Side-chain replacements in an antibody Fv against Flavobacterium VacJ

The target was VacJ from Flavobacterium, or possibly a single domain of that protein. The site considered here combined helices, strands and loops, with acidic side chains scattered among hydrophobic ones.

Target sequence: MNRSAITITPKQPFIDWANTLTPEFPMEINVLGESHTYLTNPDFDNADKHIKKYYKEIFEEELFGIWTDQNDWPEKLDYKTFCNWFHFEISDWVQDLSNKPLFDNF

Starting Fv: VH: QVQLVQSGAEVKKPGASVKVSCKASGYTLTNYADHWVRQAPGQGLEWMGRITSDGKVIKYAPRLQDRVTMTRDTSTSTVYMELSSLRSEDTAVYYCARMASSGNDYWGQGTTVTVSS VL: DVVMTQSPLSLPVTLGQPASISCKSSQSVLGRPGQQLLNWFQQRPGQSPRRLIYEISKRDSGVPDRFSGSGSGTDFTLKISRVEAEDVGVYYCMQTLMILATFGQGTRLEIK

The two are predicted to dock like this:
Amino acid sequence: MNRSAITITPKQPFIDWANTLTPEFPMEINVLGESHTYLTNPDFDNADKHIKKYYKEIFEEELFGIWTDQNDWPEKLDYKTFCNWFHFEISDWVQDLSNKPLFDNF
Amino acid sequence: QVQLVQSGAEVKKPGASVKVSCKASGYTLTNYADHWVRQAPGQGLEWMGRITSDGKVIKYAPRLQDRVTMTRDTSTSTVYMELSSLRSEDTAVYYCARMASSGNDYWGQGTTVTVSS
Amino acid sequence: DVVMTQSPLSLPVTLGQPASISCKSSQSVLGRPGQQLLNWFQQRPGQSPRRLIYEISKRDSGVPDRFSGSGSGTDFTLKISRVEAEDVGVYYCMQTLMILATFGQGTRLEIK
Repeated sequence: MNRSAITITPKQPFIDWANTLTPEFPMEINVLGESHTYLTNPDFDNADKHIKKYYKEIFEEELFGIWTDQNDWPEKLDYKTFCNWFHFEISDWVQDLSNKPLFDNF
Repeated sequence: QVQLVQSGAEVKKPGASVKVSCKASGYTLTNYADHWVRQAPGQGLEWMGRITSDGKVIKYAPRLQDRVTMTRDTSTSTVYMELSSLRSEDTAVYYCARMASSGNDYWGQGTTVTVSS
Repeated sequence: DVVMTQSPLSLPVTLGQPASISCKSSQSVLGRPGQQLLNWFQQRPGQSPRRLIYEISKRDSGVPDRFSGSGSGTDFTLKISRVEAEDVGVYYCMQTLMILATFGQGTRLEIK
């Protein structure tokens, strides 16, 4: 497959932030801690360069999945905050076992 | 046991404002929000908005956001809802409701607000 | 705006028989996978409302187990396995999307 993948797993700061928004209806810990995988371009020199290229879009997608009102997002969406809020793992060995095309938005 | 006691009934003229209070007594909660819900005579429930226990996240129903303000006084364990520019269709029973993740919700007894010319 | 539509609006039931109330949303109330912010409330005659169910299917403390919630996406159901006299009242679904909350119009449960 001509893709790499970034898998992120939320850390406690992300979970704590999410639960400040609706303390009356807390989100379940097993759902908030669930990992998510993002497909990226395949080329990278090292893990730090690769994650720095994509981290802001990933951060915004994770926040939007919790809360769509950006006025309530954290003020800083910088790389330091991202690393405090998420574990990440980069894989350049990705195989598609489906034999079917991915969804394509063109 | 938490009890929410609301301020008494009010009669207002169109164009006035009303401020309803809701005071909590008894059990202390740390992770909650206070919701305001109104019910016009013979009608269903309408969500007006809510304020978190720390006061940091306040959301209002879009239809009301220009006229409603919710505030909190932690020293008296009291939450307030103020509705301005009153209209006849604002005639309703106004409820405060305290909701938390653990266990039951708590509702005030309701405050009747009548808007008449 | 998310519109919540309940059916039926009036539900006469014989004591001891089951009851079922439908709630449909105009758009999905799903957050992240596995997180769904759909609640059910009961308002007995002359009383303030009371939450019965949160997160689609979780009963609040002290709610009898004859009450159950189910559904996903846009279609949700509240069931009462055996209606008792104390269950008379109006039942409301409420969605809490990540920004706003809205109630359904209510279902009046009556003993016939």

All structures and effects below came from computer modelling of the interface, and none was checked in the lab. Numbering is sequential along each chain and follows no antibody scheme. Binder residues are marked VH or VL, and the rest belong to the target. Each variant was built on the current lead, initially the starting Fv, and compared with it.

VH Ser101→Trp, in CDR-H3, was predicted to destabilize the complex. A small hydroxyl side chain became a bulky indole, but neither the starting Fv nor the variant could be placed reliably on the target, so no contact explained the result.

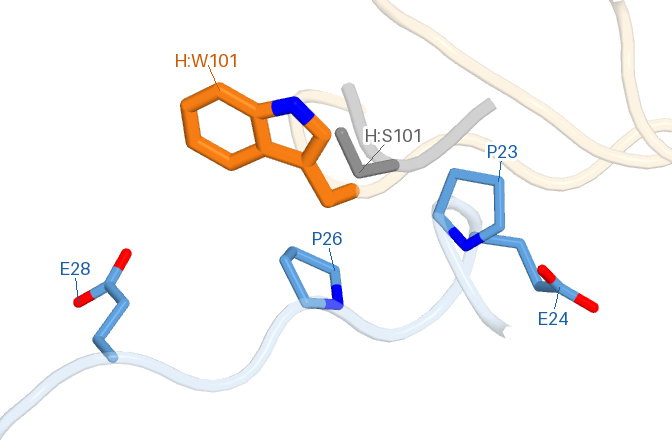
VH Ser101→Trp, with the old side chain in gray, the new one in orange, and target Pro23, Glu24, Pro26 and Glu28 in blue. Dashes in these pictures mark polar contacts in a single prediction; only those that persist from model to model count as bonds in the text.

For VH Val57→Asp/VL Arg32→Tyr, the predicted effect was negative. Adding an acid to CDR-H2 and removing a base from CDR-L1 might have suited an acidic target poorly. The docking remained uncertain, however, and the two replacements could not be judged separately.

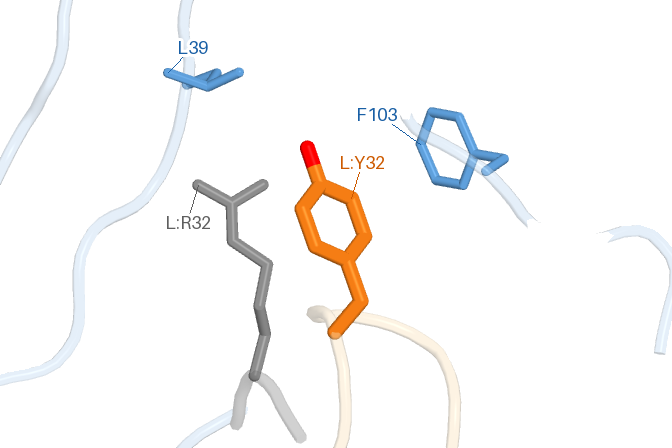
VL Arg32→Tyr with target Leu39 and Phe103, the old binder superimposed on the new pose.

VH Tyr32→His/VH Arg50→Lys gave lower predicted affinity. The pair put a smaller ring in CDR-H1 and traded a guanidinium for an amine in CDR-H2, keeping the charge but reducing its hydrogen-bonding options. Without a dependable binding geometry, the cause stayed open.

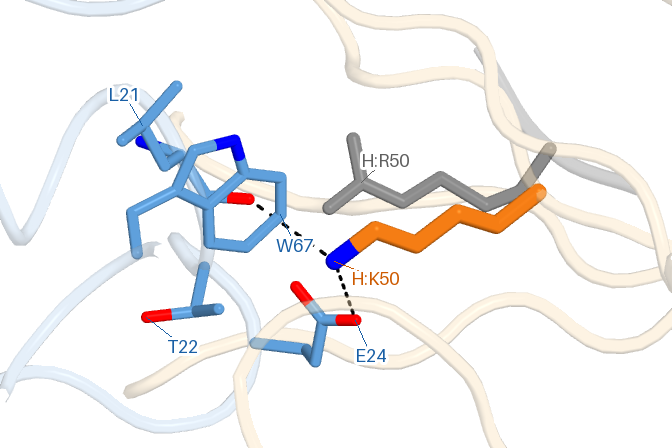
VH Arg50→Lys with target Leu21, Thr22, Glu24 and Trp67.

VL Lys58→Tyr was expected to hurt. CDR-L2 lost a positive charge, which may have mattered against a target rich in carboxylates, although the modelled complex was too uncertain to show this.

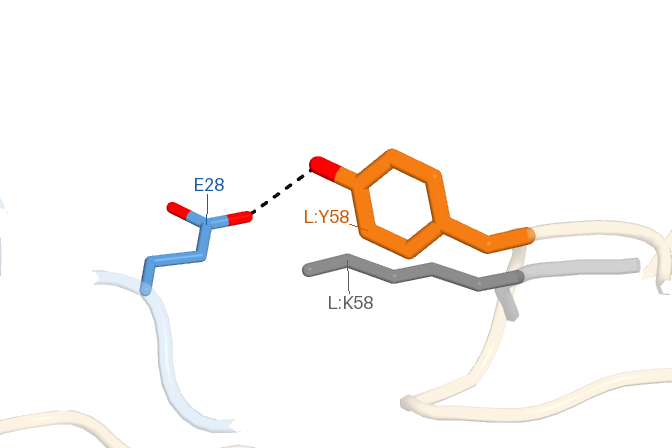
VL Lys58→Tyr with target Glu28.

VH Tyr32→Phe left predicted affinity about the same. This CDR-H1 replacement removed only a hydroxyl, and the Fv still had no well-defined placement, so it was not kept.

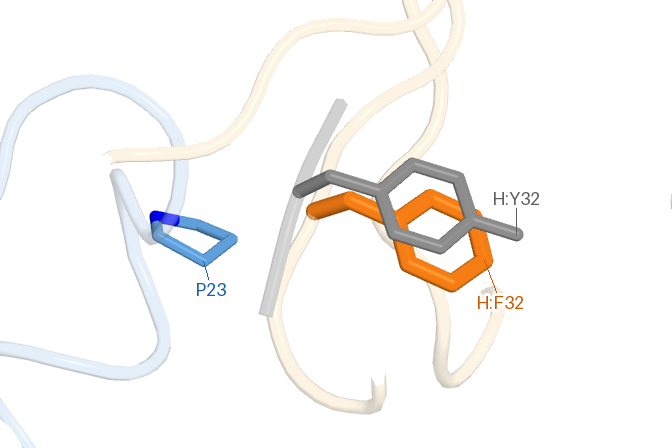
VH Tyr32→Phe with target Pro23.

The predicted effect of VH Ala100→His was neutral. A larger, polar side chain in CDR-H3 did not settle the docking, and the starting Fv remained the current lead.

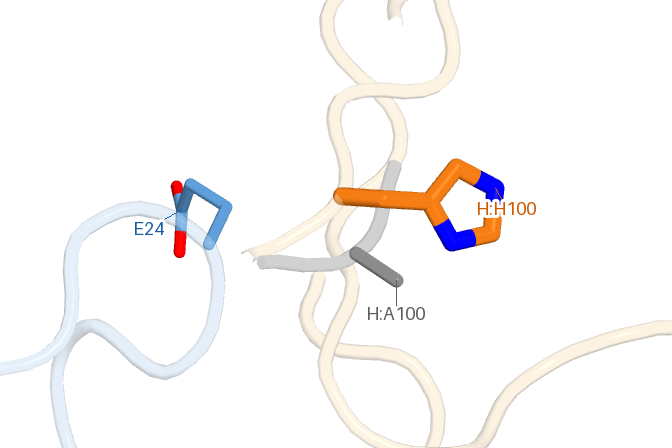
VH Ala100→His with target Glu24.

VH Asn31→Trp/VH Ala33→Tyr was predicted to diminish binding. Aromatic rings often supply much of an antibody's buried surface, but these additions to CDR-H1 produced no credible interface to interpret.

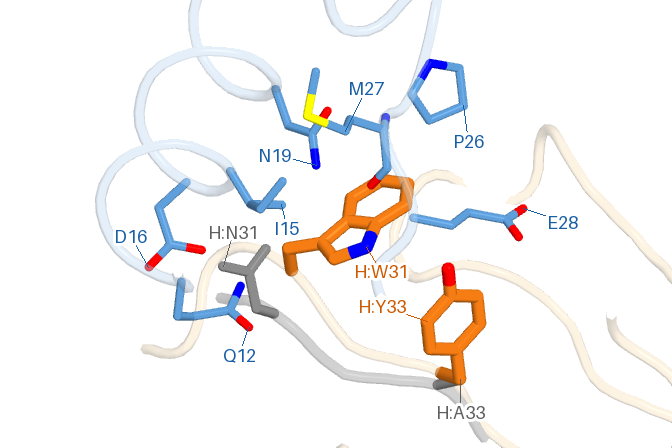
VH Asn31→Trp/VH Ala33→Tyr with target residues including Ile15, Asn19 and Met27, the old binder superimposed on the new pose.

With VH Lys59→Tyr, predicted affinity was lower. Another base, this time in CDR-H2, gave way to a ring. Lost charge attraction was again plausible, but there were no trustworthy contacts to support that reading.

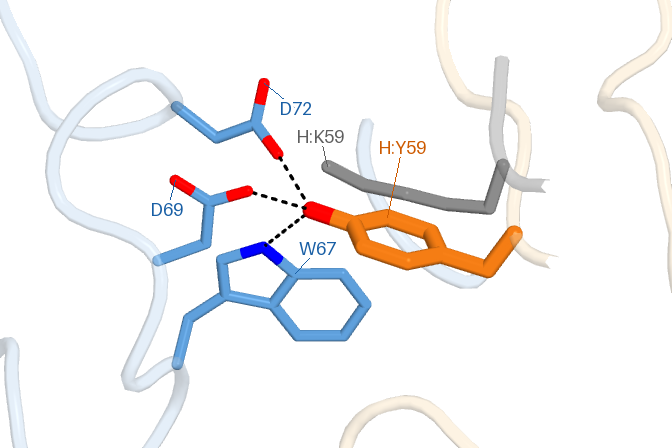
VH Lys59→Tyr with target Trp67, Asp69 and Asp72.

VH Ala100→Asp/VL Met98→Arg was predicted to stabilize the complex and became the current lead. The previously unsettled Fv now took up a definite position. In CDR-L3, VL Arg98 lay against target Phe64, Gly65, Ile66 and Thr68, while VH Asp100 only grazed target Glu24. Arginine's long stem can cover nonpolar surface, which may have contributed, but the replacements arrived together and neither could be given the credit.

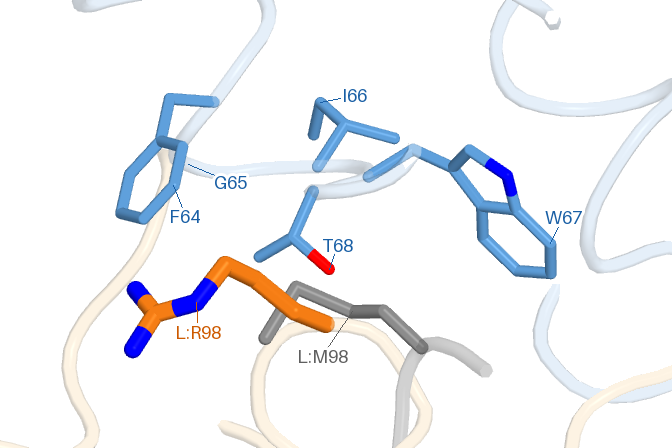
VL Met98→Arg with target Phe64, Gly65, Ile66, Trp67 and Thr68.

VL Pro33→Tyr, in CDR-L1, was predicted to boost binding and was carried forward. The proline had touched only target Glu34. The tyrosine kept that contact, reached Pro10, Phe14, Val31 and His36, and hydrogen-bonded to His36 and Glu62. A ring with a polar tip apparently suited this mix of hydrophobic surface and polar partners.

Its neighbor also gained contacts. The backbone of VL Arg32 formed a hydrogen bond to target His36, and its side chain engaged Glu61 through a salt bridge and a hydrogen bond to the main chain. Together these gains seemed to outweigh the loss of contact between VL Arg98 and target Thr68.

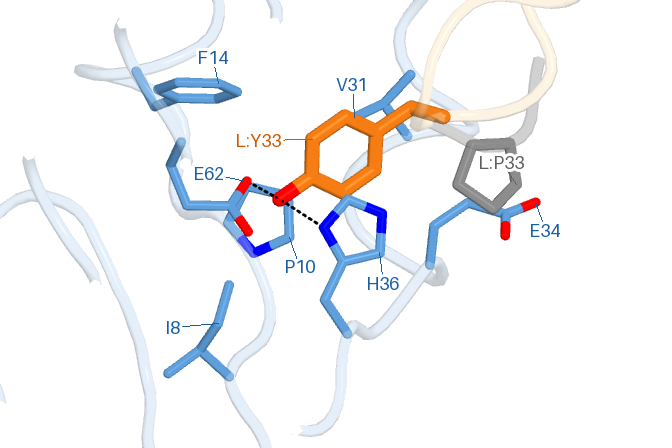
VL Pro33→Tyr with target Ile8, Pro10, Phe14, Val31, Glu34, His36 and Glu62.

For VH Met99→His, in CDR-H3, the predicted effect was negative. Both side chains rested against target Glu24 and Phe25, so the difference probably lay nearby. VH His35 lost its hydrogen bond to Glu24, and VL Thr96 lost contact with Phe25, suggesting that the rigid ring disturbed neighbors that flexible methionine had accommodated. New contacts from VH Ser101 to Glu24 and from VL Tyr33 to Met27 did not compensate, nor did separation of the like charges of VL Glu55 and target Glu28.

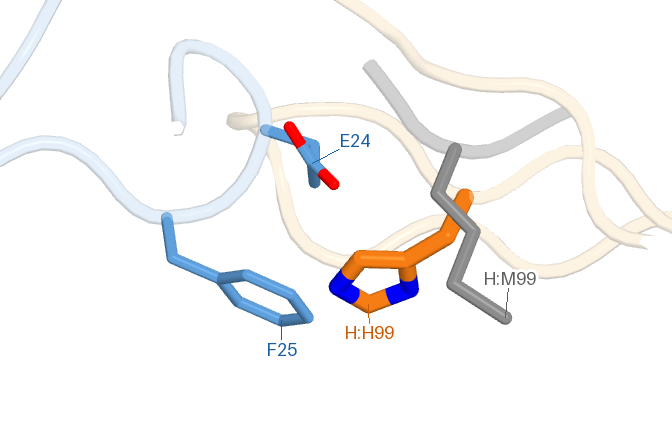
VH Met99→His with target Glu24 and Phe25.

VH Arg50→Tyr/VH Ser101→Val was predicted to destabilize the complex severely. In the current lead, VH Arg50 formed a salt bridge with target Glu24 and a hydrogen bond to the backbone of Leu21, while VH Ser101 touched Pro26. The variant no longer docked in any reliable way. Tyrosine cannot replace arginine's charge, which made the lost salt bridge a likely cause, though the valine may have shared the blame.

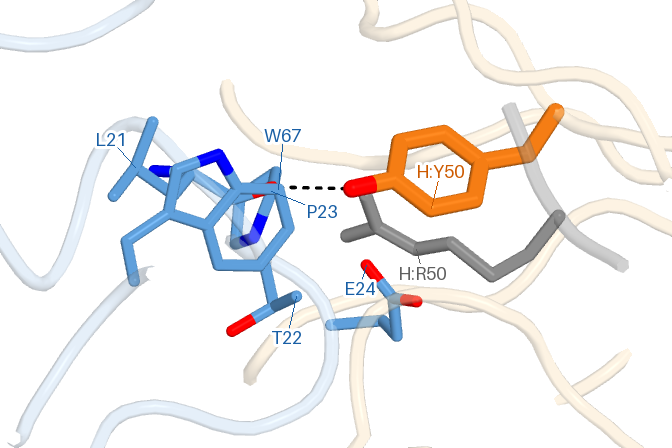
VH Arg50→Tyr with target Leu21, Thr22, Pro23, Glu24 and Trp67.

With VH Ala33→Lys/VH Arg50→Gln, predicted affinity was much lower. VH Ala33 had simply rested against target Glu24. The lysine contacted Pro23 and took over the arginine's bonds to Glu24 and the Leu21 backbone, while VH Gln50 merely brushed Trp67. VH Asn31 and VH Thr52 both lost contact with Pro23, and new packing elsewhere against Phe25, Met27 and Asp72 did not rescue the variant. The contacts did not fully explain so large a drop, but they suggested that the same bonds made from another position were no substitute.

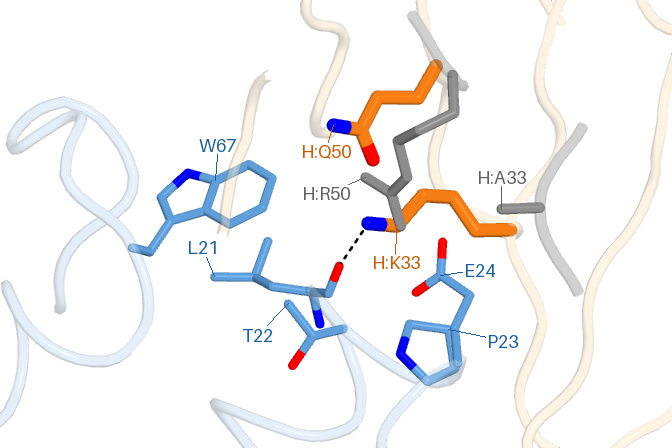
VH Ala33→Lys/VH Arg50→Gln with target Leu21, Thr22, Pro23, Glu24 and Trp67.

VH Thr52→Val was expected to make no real difference and was not retained. The two side chains have similar branched shapes, and both sat against target Pro23, so the hydroxyl at this CDR-H2 position appeared dispensable.

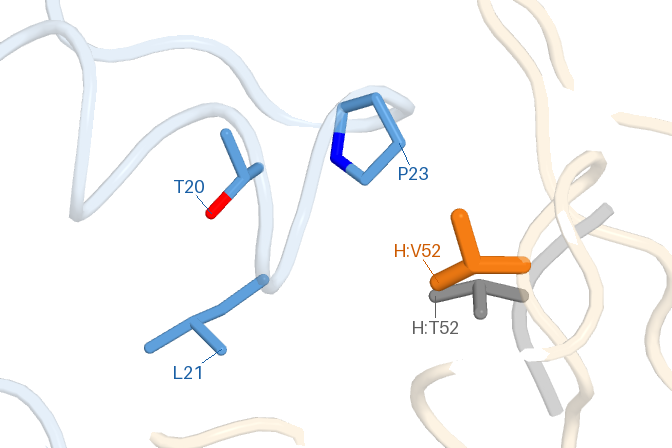
VH Thr52→Val with target Thr20, Leu21 and Pro23.

VL Arg98→Met, a return to the starting residue, was expected to help and gave the new current lead. By this stage the arginine made only glancing contact with target Gly65 and Ile66, whereas methionine settled against Trp67. A flexible, uncharged side chain probably matched this hydrophobic patch better. The Fv stayed docked with VH Asp100 and VL Tyr33 in place, so the arginine from the earlier pair was unnecessary in this background.

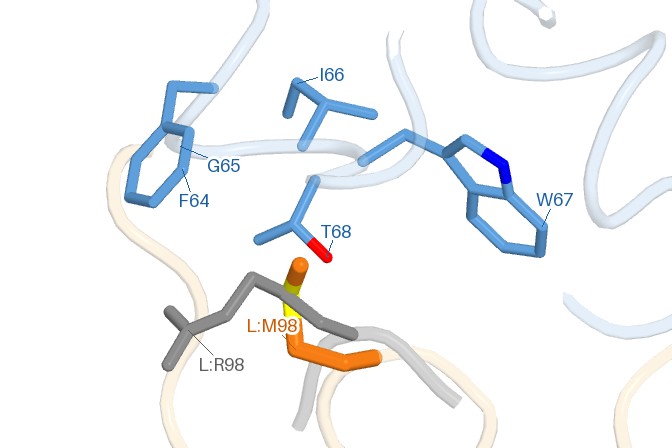
VL Arg98→Met with target Phe64, Gly65, Ile66, Trp67 and Thr68.

For VL Thr96→Phe/VL Ile99→Gly, the predicted effect was positive, and both CDR-L3 replacements were kept. The threonine had contacted only target Phe25, while the isoleucine had covered Thr22, Phe25 and Trp67. Afterward, VL Phe96 spanned Thr22, Glu24 and Phe25, and VL Gly99 scarcely reached Trp67. Contacts also formed from VL Leu37 to Phe25, VL Tyr33 to Ile66 and VH Ser101 to Pro26, although VH Met99 lost Phe25. Removing the isoleucine may have made room for the ring, but neither replacement was tried alone.

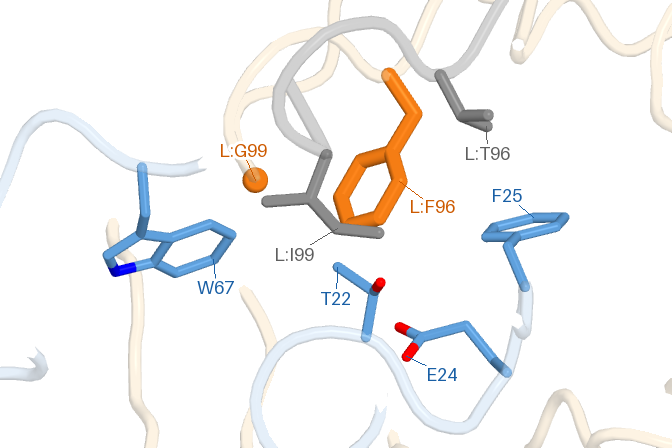
VL Thr96→Phe/VL Ile99→Gly with target Thr22, Glu24, Phe25 and Trp67.

VL Glu55→Arg, in CDR-L2, left predicted binding essentially unchanged. The glutamate had sat close to the like charge of target Glu28. Arginine instead lay against Phe25 and Glu28 and hydrogen-bonded to the backbone of Pro26, while VL Met98 lost contact with Ile66. That looked like a favorable trade, so the contacts did not readily explain the flat result. The current lead kept its glutamate.

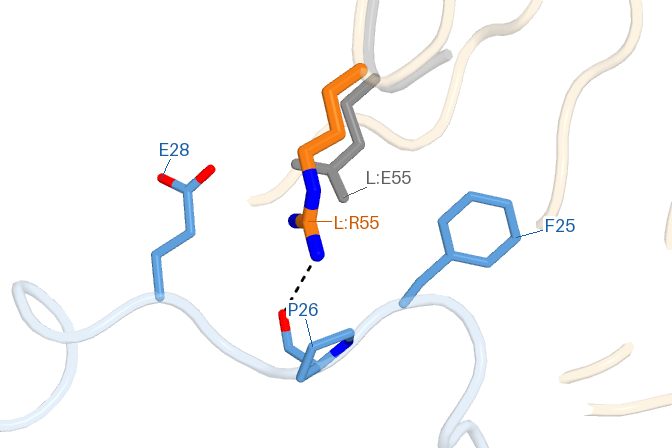
VL Glu55→Arg with target Phe25, Pro26 and Glu28.

VH His35→Asn/VL Met98→Val was predicted to diminish binding. The histidine had hydrogen-bonded to target Glu24, whereas asparagine found no consistent partner. The methionine, which in the current lead stretched across Gly65, Ile66 and Thr68, gave way to a valine that reached only Thr68. VH Met99 also lost Glu24 and VL Tyr33 lost Ile66, though VH Ser101 picked up Glu24. Both new side chains seemed too short, and either could have driven the decline.

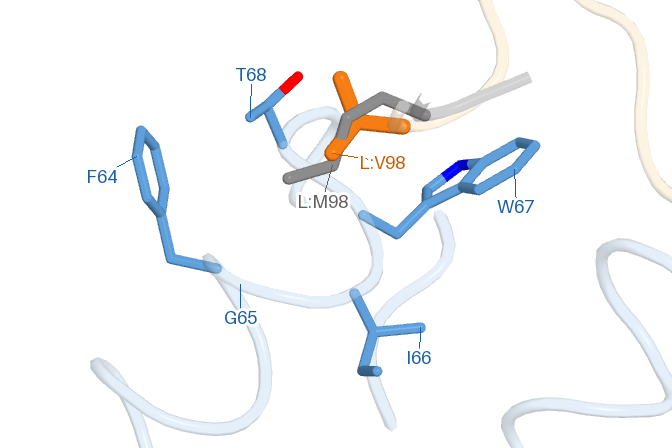
VL Met98→Val with target Phe64, Gly65, Ile66, Trp67 and Thr68.

The best design overall differed from the start by VH Ala100→Asp/VL Pro33→Tyr/VL Thr96→Phe/VL Ile99→Gly. Its predicted affinity was far higher than that of the starting Fv, and its interface was modelled with confidence.

Final Fv: VH: QVQLVQSGAEVKKPGASVKVSCKASGYTLTNYADHWVRQAPGQGLEWMGRITSDGKVIKYAPRLQDRVTMTRDTSTSTVYMELSSLRSEDTAVYYCARMDSSGNDYWGQGTTVTVSS VL: DVVMTQSPLSLPVTLGQPASISCKSSQSVLGRYGQQLLNWFQQRPGQSPRRLIYEISKRDSGVPDRFSGSGSGTDFTLKISRVEAEDVGVYYCMQFLMGLATFGQGTRLEIK

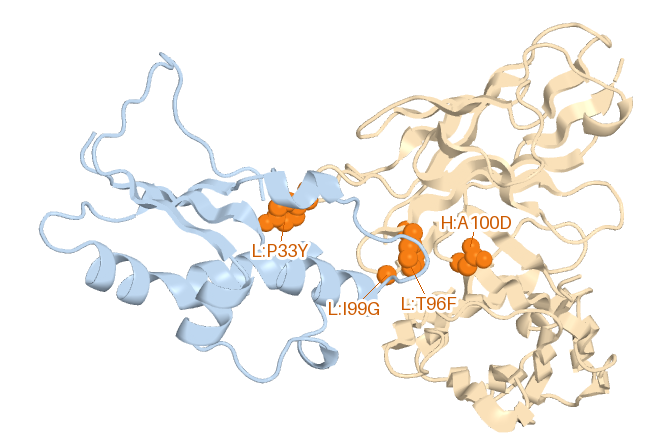
The whole final complex, with the target in pale blue, the binder in pale orange and the side chains that differ from the start as orange spheres.

Taken together, the predictions favored a binder that surrounded target Glu24 with polar partners and covered Phe25 with hydrophobic ones. For Glu24, that meant the positive charge of VH Arg50 and the hydrogen bond from VH His35, with small VH Ala33 and flexible VH Met99 alongside. For Phe25, it meant the aromatic VL Phe96, paired with VL Gly99 and supported by VL Leu37.

Elsewhere, the predictions favored tyrosine at VL position 33, packing among target Pro10, Phe14 and Val31 while bonding to His36 and Glu62, next to VL Arg32 on Glu61. At VL position 98 they favored a long nonpolar side chain across Gly65, Ile66 and Thr68. VH Val57 and VH Lys59 covered Trp67, and VL Lys58 formed a salt bridge with Glu28. VH position 52 accepted threonine or valine, and VL position 55 tolerated either charge.

The predictions argued against removing the basic residues at VH positions 50 and 59 or VL positions 32 and 58, putting histidine at VH position 99, shortening VH His35 and VL Met98 together, or adding bulky aromatics to the heavy-chain loops. Several of those warnings rested on paired replacements or uncertain docking. The steepest predicted losses both involved VH Arg50, which made it the residue to be most cautious about replacing, even though it was never changed alone.